Scientist: A phenylalanine flanked by two leucines sits in a loop of our target, a DUF538 domain-containing protein from Pentapetalae. The binder is an 87-residue minibinder.

Target sequence: MAASTFSLPLLFLTLFFQTHLSFSTIDPTIDHIRPLSSSTSDLYDLLPKYGLPKGIVPDNVKSYTLSSNRDFTVELESTCYVHFDDQLVYYEKNIKGKLSYGAVHDASGIQAKKLFLWLPVTGIEVDESSGMVEFFVGALSKKLPAKEFEEIPVCKSKAVFRADLVSSM

Starting binder: MTREEILRAFLGDPNSLSPEEVYKKTQKFVKHVFGEGSSFHLSPKYPEPADAIIYFFEVAEKQGLSSEEILEAMKEIPAFLEIFKNN

Backbone model:
Amino acid sequence: MAASTFSLPLLFLTLFFQTHLSFSTIDPTIDHIRPLSSSTSDLYDLLPKYGLPKGIVPDNVKSYTLSSNRDFTVELESTCYVHFDDQLVYYEKNIKGKLSYGAVHDASGIQAKKLFLWLPVTGIEVDESSGMVEFFVGALSKKLPAKEFEEIPVCKSKAVFRADLVSSM
Amino acid sequence: MTREEILRAFLGDPNSLSPEEVYKKTQKFVKHVFGEGSSFHLSPKYPEPADAIIYFFEVAEKQGLSSEEILEAMKEIPAFLEIFKNN
């Protein structure tokens, strides 16, 4: 229908470099950051080490990188549709951001469905004291329970996703 | 559409609403569209609560929709039918 004609634009979600420039050694649990280019199993171990739930990335990862300046990339085998409860999420083939403890800044490649639009996820922040994860979609944000992201979600193609939606009606 | 035209279409005549009424309508919009637990973050680009509506239109325009298409799509959403009935 009309939604099938909406191509997601290639977005620079960062209009400017983000200002987390004074990142200090305040986080004693991270002694040093090493460049990584590794298999999918290492990614799901890496994310919890950064205080992030592993379920923010779907199950079809092809590769990932993490540079010494914390530029983070994930390449998926394919684009991907996922439900987190009643929240529909779309993953582009290439996901990017800047990784820090409890956060992904300047994120791109993740879209959240709100109303009739796919809104770009621009950041993710964990609040360990409340057990919530805050997802930023530009000027808006929404907090969701971290437990919703404990399991690695199964990647669905557009065709499989639409078939599942129709059968549940 | 200009900012003023968008806000008039969605909120009505600005001279007929107090700042509190604008805030309440804007919060209803944010809650309706984005659900419980959602927040709109004020910034130099979006300095007022009503700019939540402007942000939504800007994203839709970047995705290729005209202002008319955005308003028509909103009319078809049951949650917004009341807002657009009297326009």

How do they meet?

Colleague: The structures and binding outcomes here all come from computation, and none is measured. That phenylalanine is the target's Phe116, and the binder's helices gather around it, Leu115 and Leu117. Binder Ser39 and His41 also make backbone hydrogen bonds to target Ser141 and Ala139. Each round alters the incumbent, the best binder so far.

Scientist: The first swap is Tyr55→Trp, in helix 3. The tyrosine hydrogen-bonds to the backbone of target Val137 and touches Gly138 and Leu140. What happens?

Colleague: It is predicted to be neutral, so the starting design stays. Tryptophan covers target Leu119, Pro120 and Val137 through Leu140, but the hydrogen bond disappears, as does some packing by binder Phe40 and Phe56. The gains and losses may cancel.

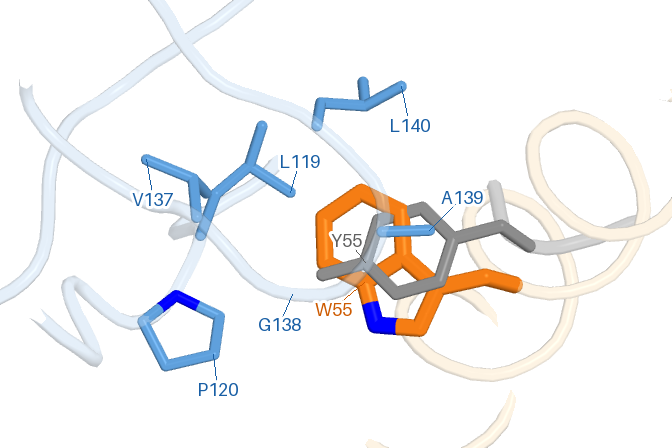
Tyr55→Trp, with the old side chain gray, the new one orange, and target Leu119, Pro120 and Val137 through Leu140 blue. Here and below, any dashes link polar atoms that lie close in one sampled model; the text counts only contacts that most of the models share.

Scientist: What about His32→Ala, in helix 2? The histidine has no consistent contact with the target.

Colleague: That is predicted to be beneficial, and it becomes the incumbent. Alanine makes no steady contact either. Elsewhere, binder Phe34 gains packing against target Lys142 and binder His41 a hydrogen bond to target Glu134, while other contacts fade. The effect is presumably indirect.

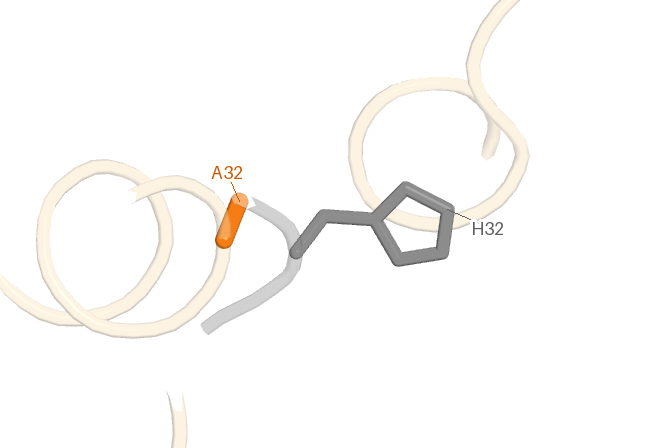
His32→Ala, with no target residue near enough to be drawn.

Scientist: Next, Tyr46→Val comes with Tyr55→Trp. In the incumbent, loop residue Tyr46 touches target Gly138 and Ala139, while Tyr55 touches target Val137 and Gly138.

Colleague: This variant is predicted to bind more tightly, and both swaps carry forward. Val46 keeps target Ala139, and Trp55 spreads over target Pro120 and Val137 through Leu140. A broad ring plausibly suits that nonpolar patch, but tryptophan alone is neutral in the starting design, so neither swap can take sole credit.

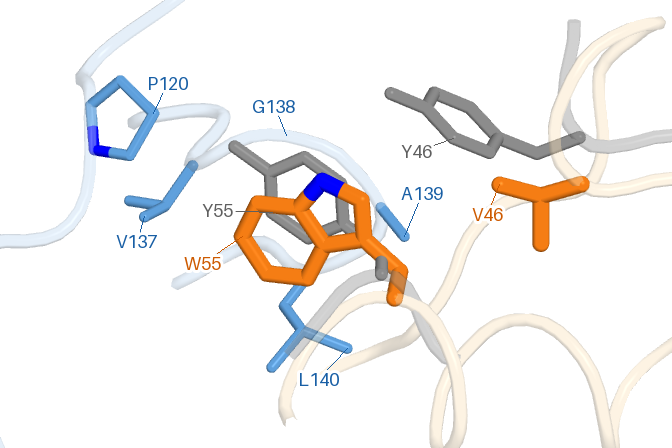
Tyr46→Val and Tyr55→Trp, with target Pro120 and Val137 through Leu140.

Scientist: Binder Leu65 lies in a loop against target Phe116 and Leu117. How does Leu65→Ala fare?

Colleague: It is predicted to be tolerated, without displacing the incumbent. Alanine only grazes those two residues, but binder Met74 and Ile77 settle against target Leu115, which may compensate.

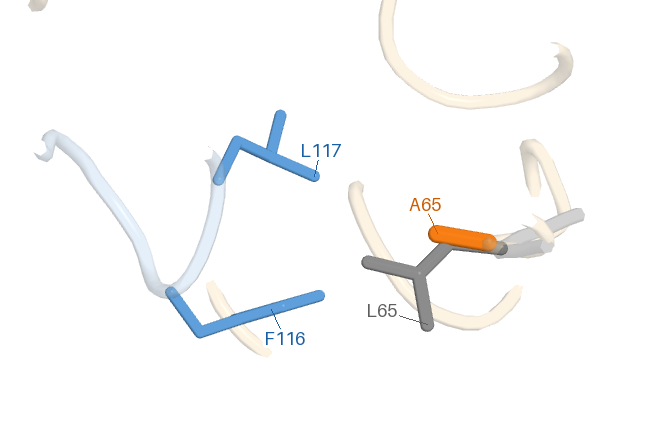
Leu65→Ala beside target Phe116 and Leu117.

Scientist: And Val33→Glu? The valine, in helix 2, rests on target Leu115.

Colleague: That is computed to be strongly unfavorable, so valine stays. No reliable bound arrangement emerges, leaving no new contacts to read. A likely cause is the cost of stripping water from a carboxylate beside a leucine.

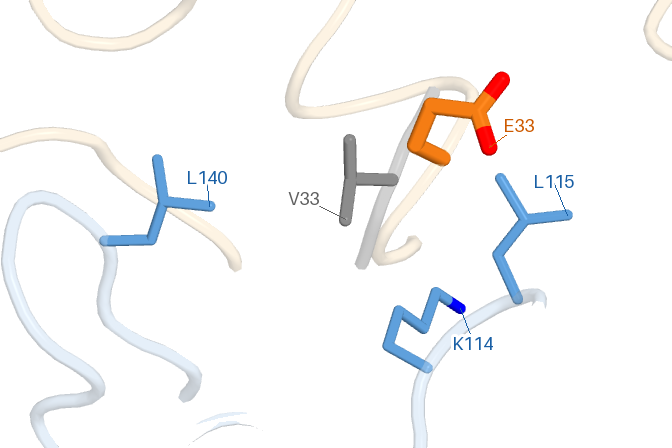
Val33→Glu, with target Lys114, Leu115 and Leu140.

Scientist: Take Ala60→Trp with Phe80→Leu. Ala60, in helix 3, touches target Leu117, and Phe80, in helix 5, touches target Leu115.

Colleague: The pair is predicted to be severely damaging and is dropped. The binder can't be placed with confidence. Tryptophan may overcrowd a space that fits alanine, or losing the phenyl ring may loosen the packing, but the two can't be separated.

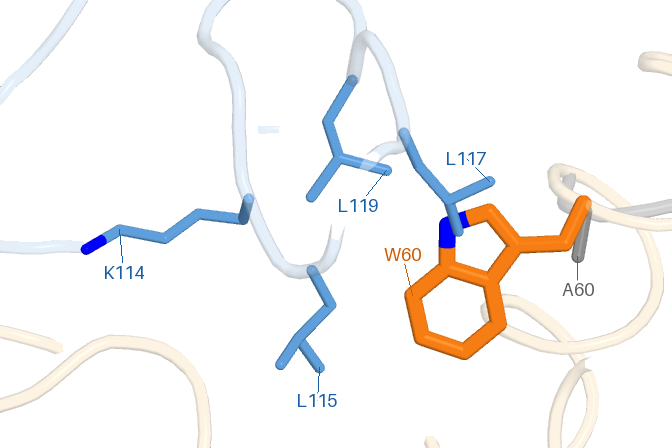
Ala60→Trp laid onto the earlier design's pose, with target Lys114, Leu115, Leu117 and Leu119.

Scientist: Ser39, in the binder's strand, pairs backbone to backbone with target Ser141. What does Ser39→Asn do?

Colleague: The variant is predicted to bind far more weakly, and serine remains. Its position on the target is uncertain. Asparagine has the same backbone groups but often favors turns over strands, so it may disturb the pairing geometry.

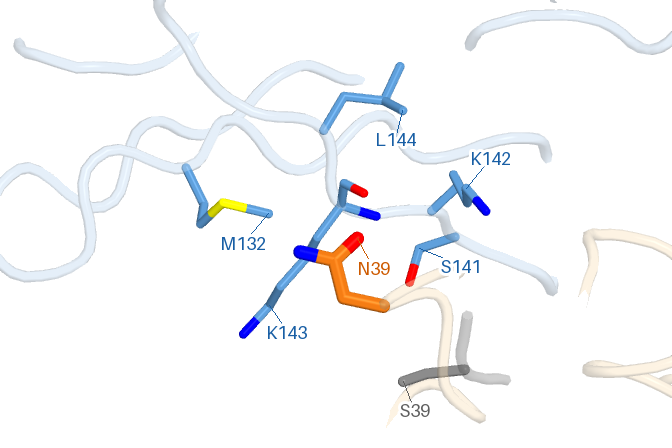
Ser39→Asn laid onto the earlier design's pose, with target Met132 and Ser141 through Leu144.

Scientist: Now Phe34→Tyr with Gln63→Ile. Phe34, in helix 2, contacts target Lys114, Leu119, Val137, Leu140 and Lys142, with a backbone hydrogen bond to the last. Gln63, in helix 3, touches target Trp118 and hydrogen-bonds to its backbone.

Colleague: Together they are computed to be highly unfavorable, and neither is kept. There is no trustworthy complex to inspect. Tyrosine might bury a hydroxyl among nonpolar groups, and isoleucine can't make glutamine's side-chain hydrogen bond. Either or both could be responsible.

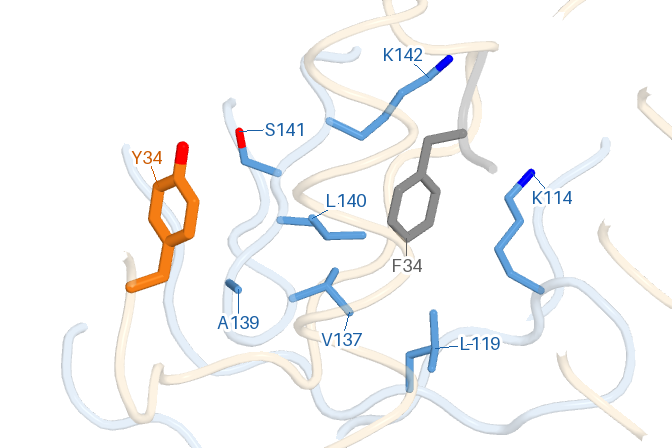
Phe34→Tyr laid onto the earlier design's pose, with target Lys114, Leu119, Val137, Leu140 and Lys142.

Scientist: How about Ser39→Leu, at that serine paired with target Ser141?

Colleague: It is predicted to be deleterious, though less so than asparagine, and the incumbent holds. The backbone pairing survives, but binder Phe34 loses its packing on target Lys142. Both replacements are larger than serine, which suggests that this position prefers a small side chain.

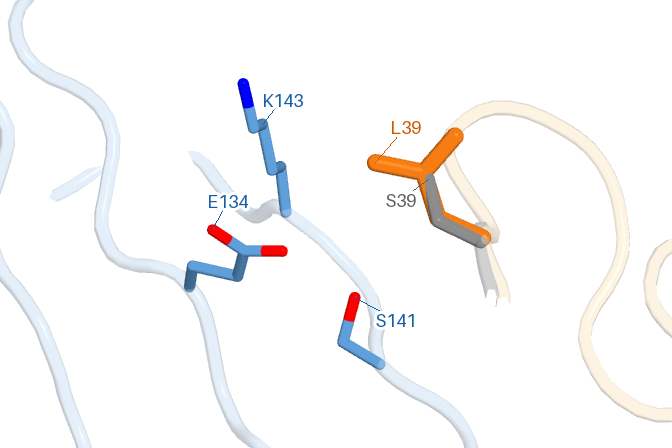
Ser39→Leu, with target Glu134, Ser141 and Lys143.

Scientist: This round combines Val33→Asp, Trp55→Thr and Gln63→Lys. On the target, Val33 meets Leu115, Trp55 covers Pro120 and Val137 through Leu140, and Gln63 bonds to Trp118.

Colleague: The combination is predicted to bind much more weakly and is set aside. It has no dependable docked structure. Aspartate echoes glutamate by putting charge beside target Leu115, threonine offers far less surface than tryptophan, and lysine may not reproduce glutamine's hydrogen bond. Their individual shares are unknown.

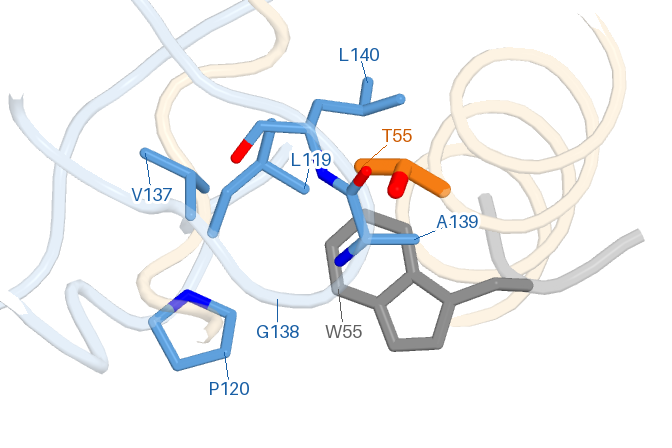
Trp55→Thr laid onto the earlier design's pose, with target Leu119, Pro120 and Val137 through Leu140.

Scientist: What of Ile77→Thr? In the incumbent, this loop residue only brushes target Leu115.

Colleague: The swap is predicted to be neutral and isn't adopted. Threonine's contact is just as faint, so there is probably little to lose in this background.

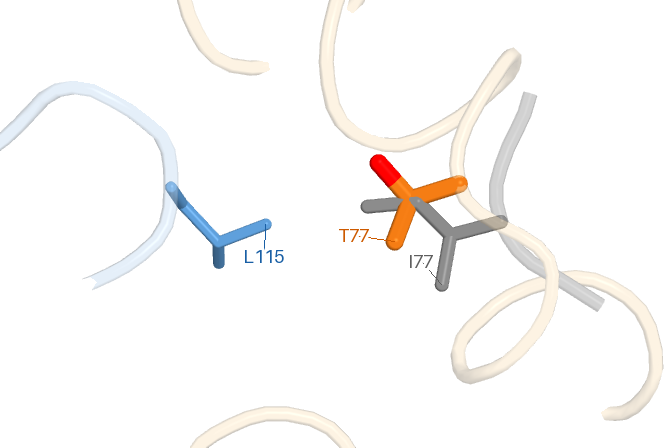
Ile77→Thr beside target Leu115.

Scientist: Then Phe34→Leu. The ring lies among target Lys114, Leu119, Val137, Leu140 and Lys142.

Colleague: That variant is predicted to bind far more tightly and takes over as incumbent. Leucine keeps target Lys114, Leu140 and Lys142, including the backbone hydrogen bond, adds Ser141, and gives up Leu119 and Val137. A smaller, branched side chain may seat better against the target's strand, though the contacts alone don't explain so large a gain.

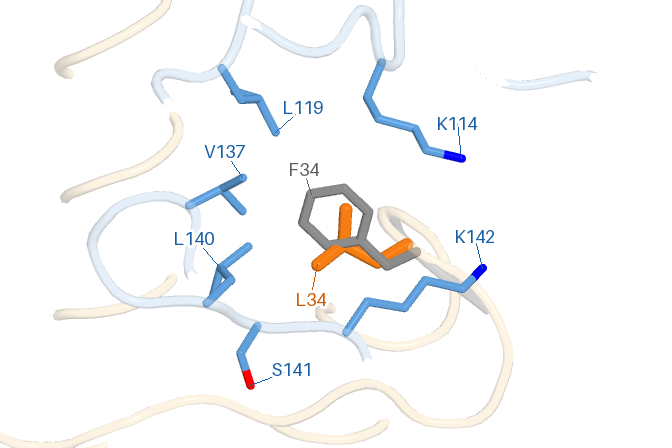
Phe34→Leu, with target Lys114, Leu119, Val137 and Leu140 through Lys142.

Scientist: Val46→Tyr restores the starting residue, where valine touches target Ala139. What follows?

Colleague: The reversal is predicted to be neutral, so Val46 stays. Tyrosine touches the same alanine. This hints that Trp55 matters more in their earlier joint gain, although the background now differs.

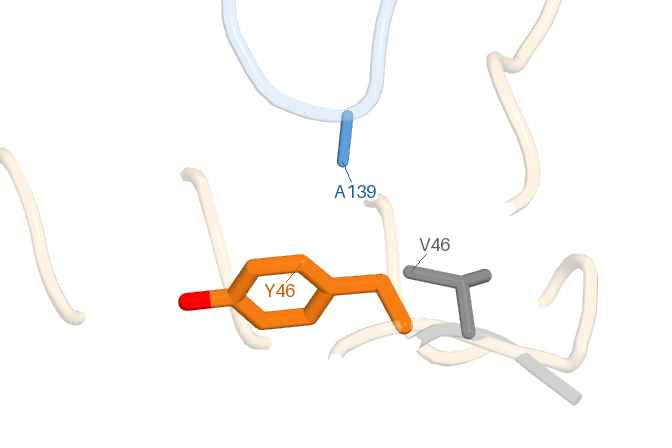
Val46→Tyr beside target Ala139.

Scientist: And Met74→Leu, in helix 4? The incumbent's methionine has no lasting target contact.

Colleague: It is predicted to be tolerated but no better, leaving the incumbent unchanged. Leucine reaches target Phe116, and binder Ile77 closes on target Leu115 and Phe116. Those added contacts apparently aren't enough on their own.

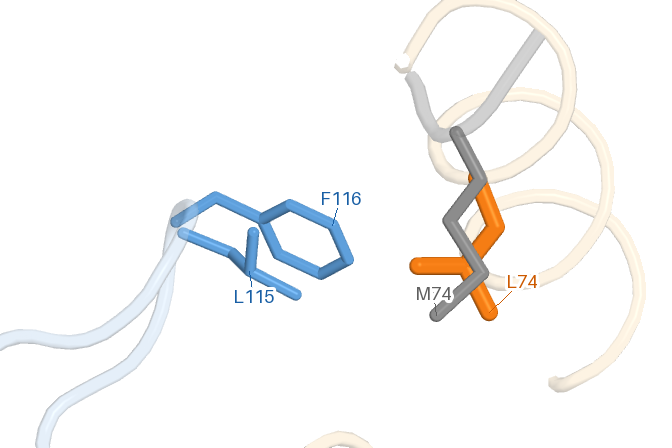
Met74→Leu, with target Leu115 and Phe116.

Scientist: Consider Phe40→Ile, Ile70→Thr and Met74→Leu together. Phe40, in the strand, skims target Ala139 and Leu140. In helix 4, Ile70 scarcely reaches target Leu117, and Met74 has no steady partner.

Colleague: The trio is predicted to be advantageous and becomes the incumbent. Thr70 and Leu74 both lie against target Phe116, while Ile40 only grazes target Ala139. Fuller enclosure of that phenylalanine may help, but Leu74 alone is neutral and the other swaps aren't isolated, so the credit belongs to the set.

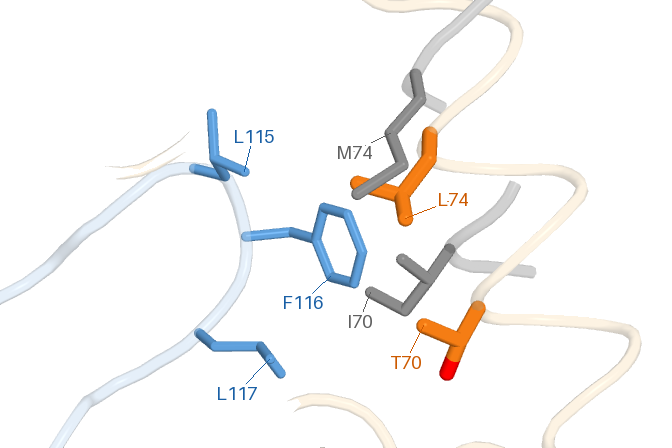
Ile70→Thr and Met74→Leu, with target Leu115, Phe116 and Leu117.

Scientist: Which design comes out best overall?

Colleague: This incumbent, which is predicted to bind far more tightly than the start, with a confidently modelled interface. It carries His32→Ala, Phe34→Leu, Phe40→Ile, Tyr46→Val, Tyr55→Trp, Ile70→Thr and Met74→Leu.

Final binder: MTREEILRAFLGDPNSLSPEEVYKKTQKFVKAVLGEGSSIHLSPKVPEPADAIIWFFEVAEKQGLSSEETLEALKEIPAFLEIFKNN

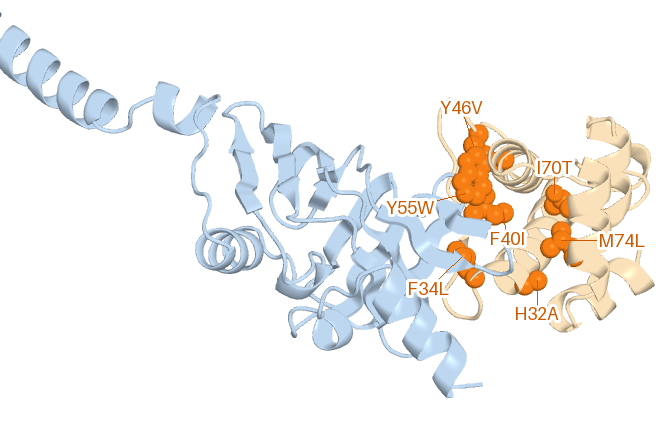
The final complex, with the target pale blue, the binder pale orange, and side chains that differ from the start as orange spheres.

Scientist: So what does this target want from a binder?

Colleague: The predictions favor mostly nonpolar cover for target Leu115, Phe116 and Leu117. Binder Val33, Phe56, Ala60 and Phe80 meet the leucines, while Leu65, Thr70, Ala73, Leu74 and Ile77 surround the phenylalanine. Along target Val137 through Lys143, they favor backbone pairing through binder Gly37, Ser39 and His41, with a small residue at 39, leucine over phenylalanine at 34, and probably a broad aromatic ring at 55. Binder positions 46, 65 and 77 allow some latitude, and alanine is preferred to histidine at 32 despite making no steady contact.

The clearest things to avoid are negative charge at binder position 33 and larger side chains at 39. Bulk at 60, tyrosine at 34, a small residue at 55, and replacing Gln63 or Phe80 also look risky, though that evidence comes only from combined swaps.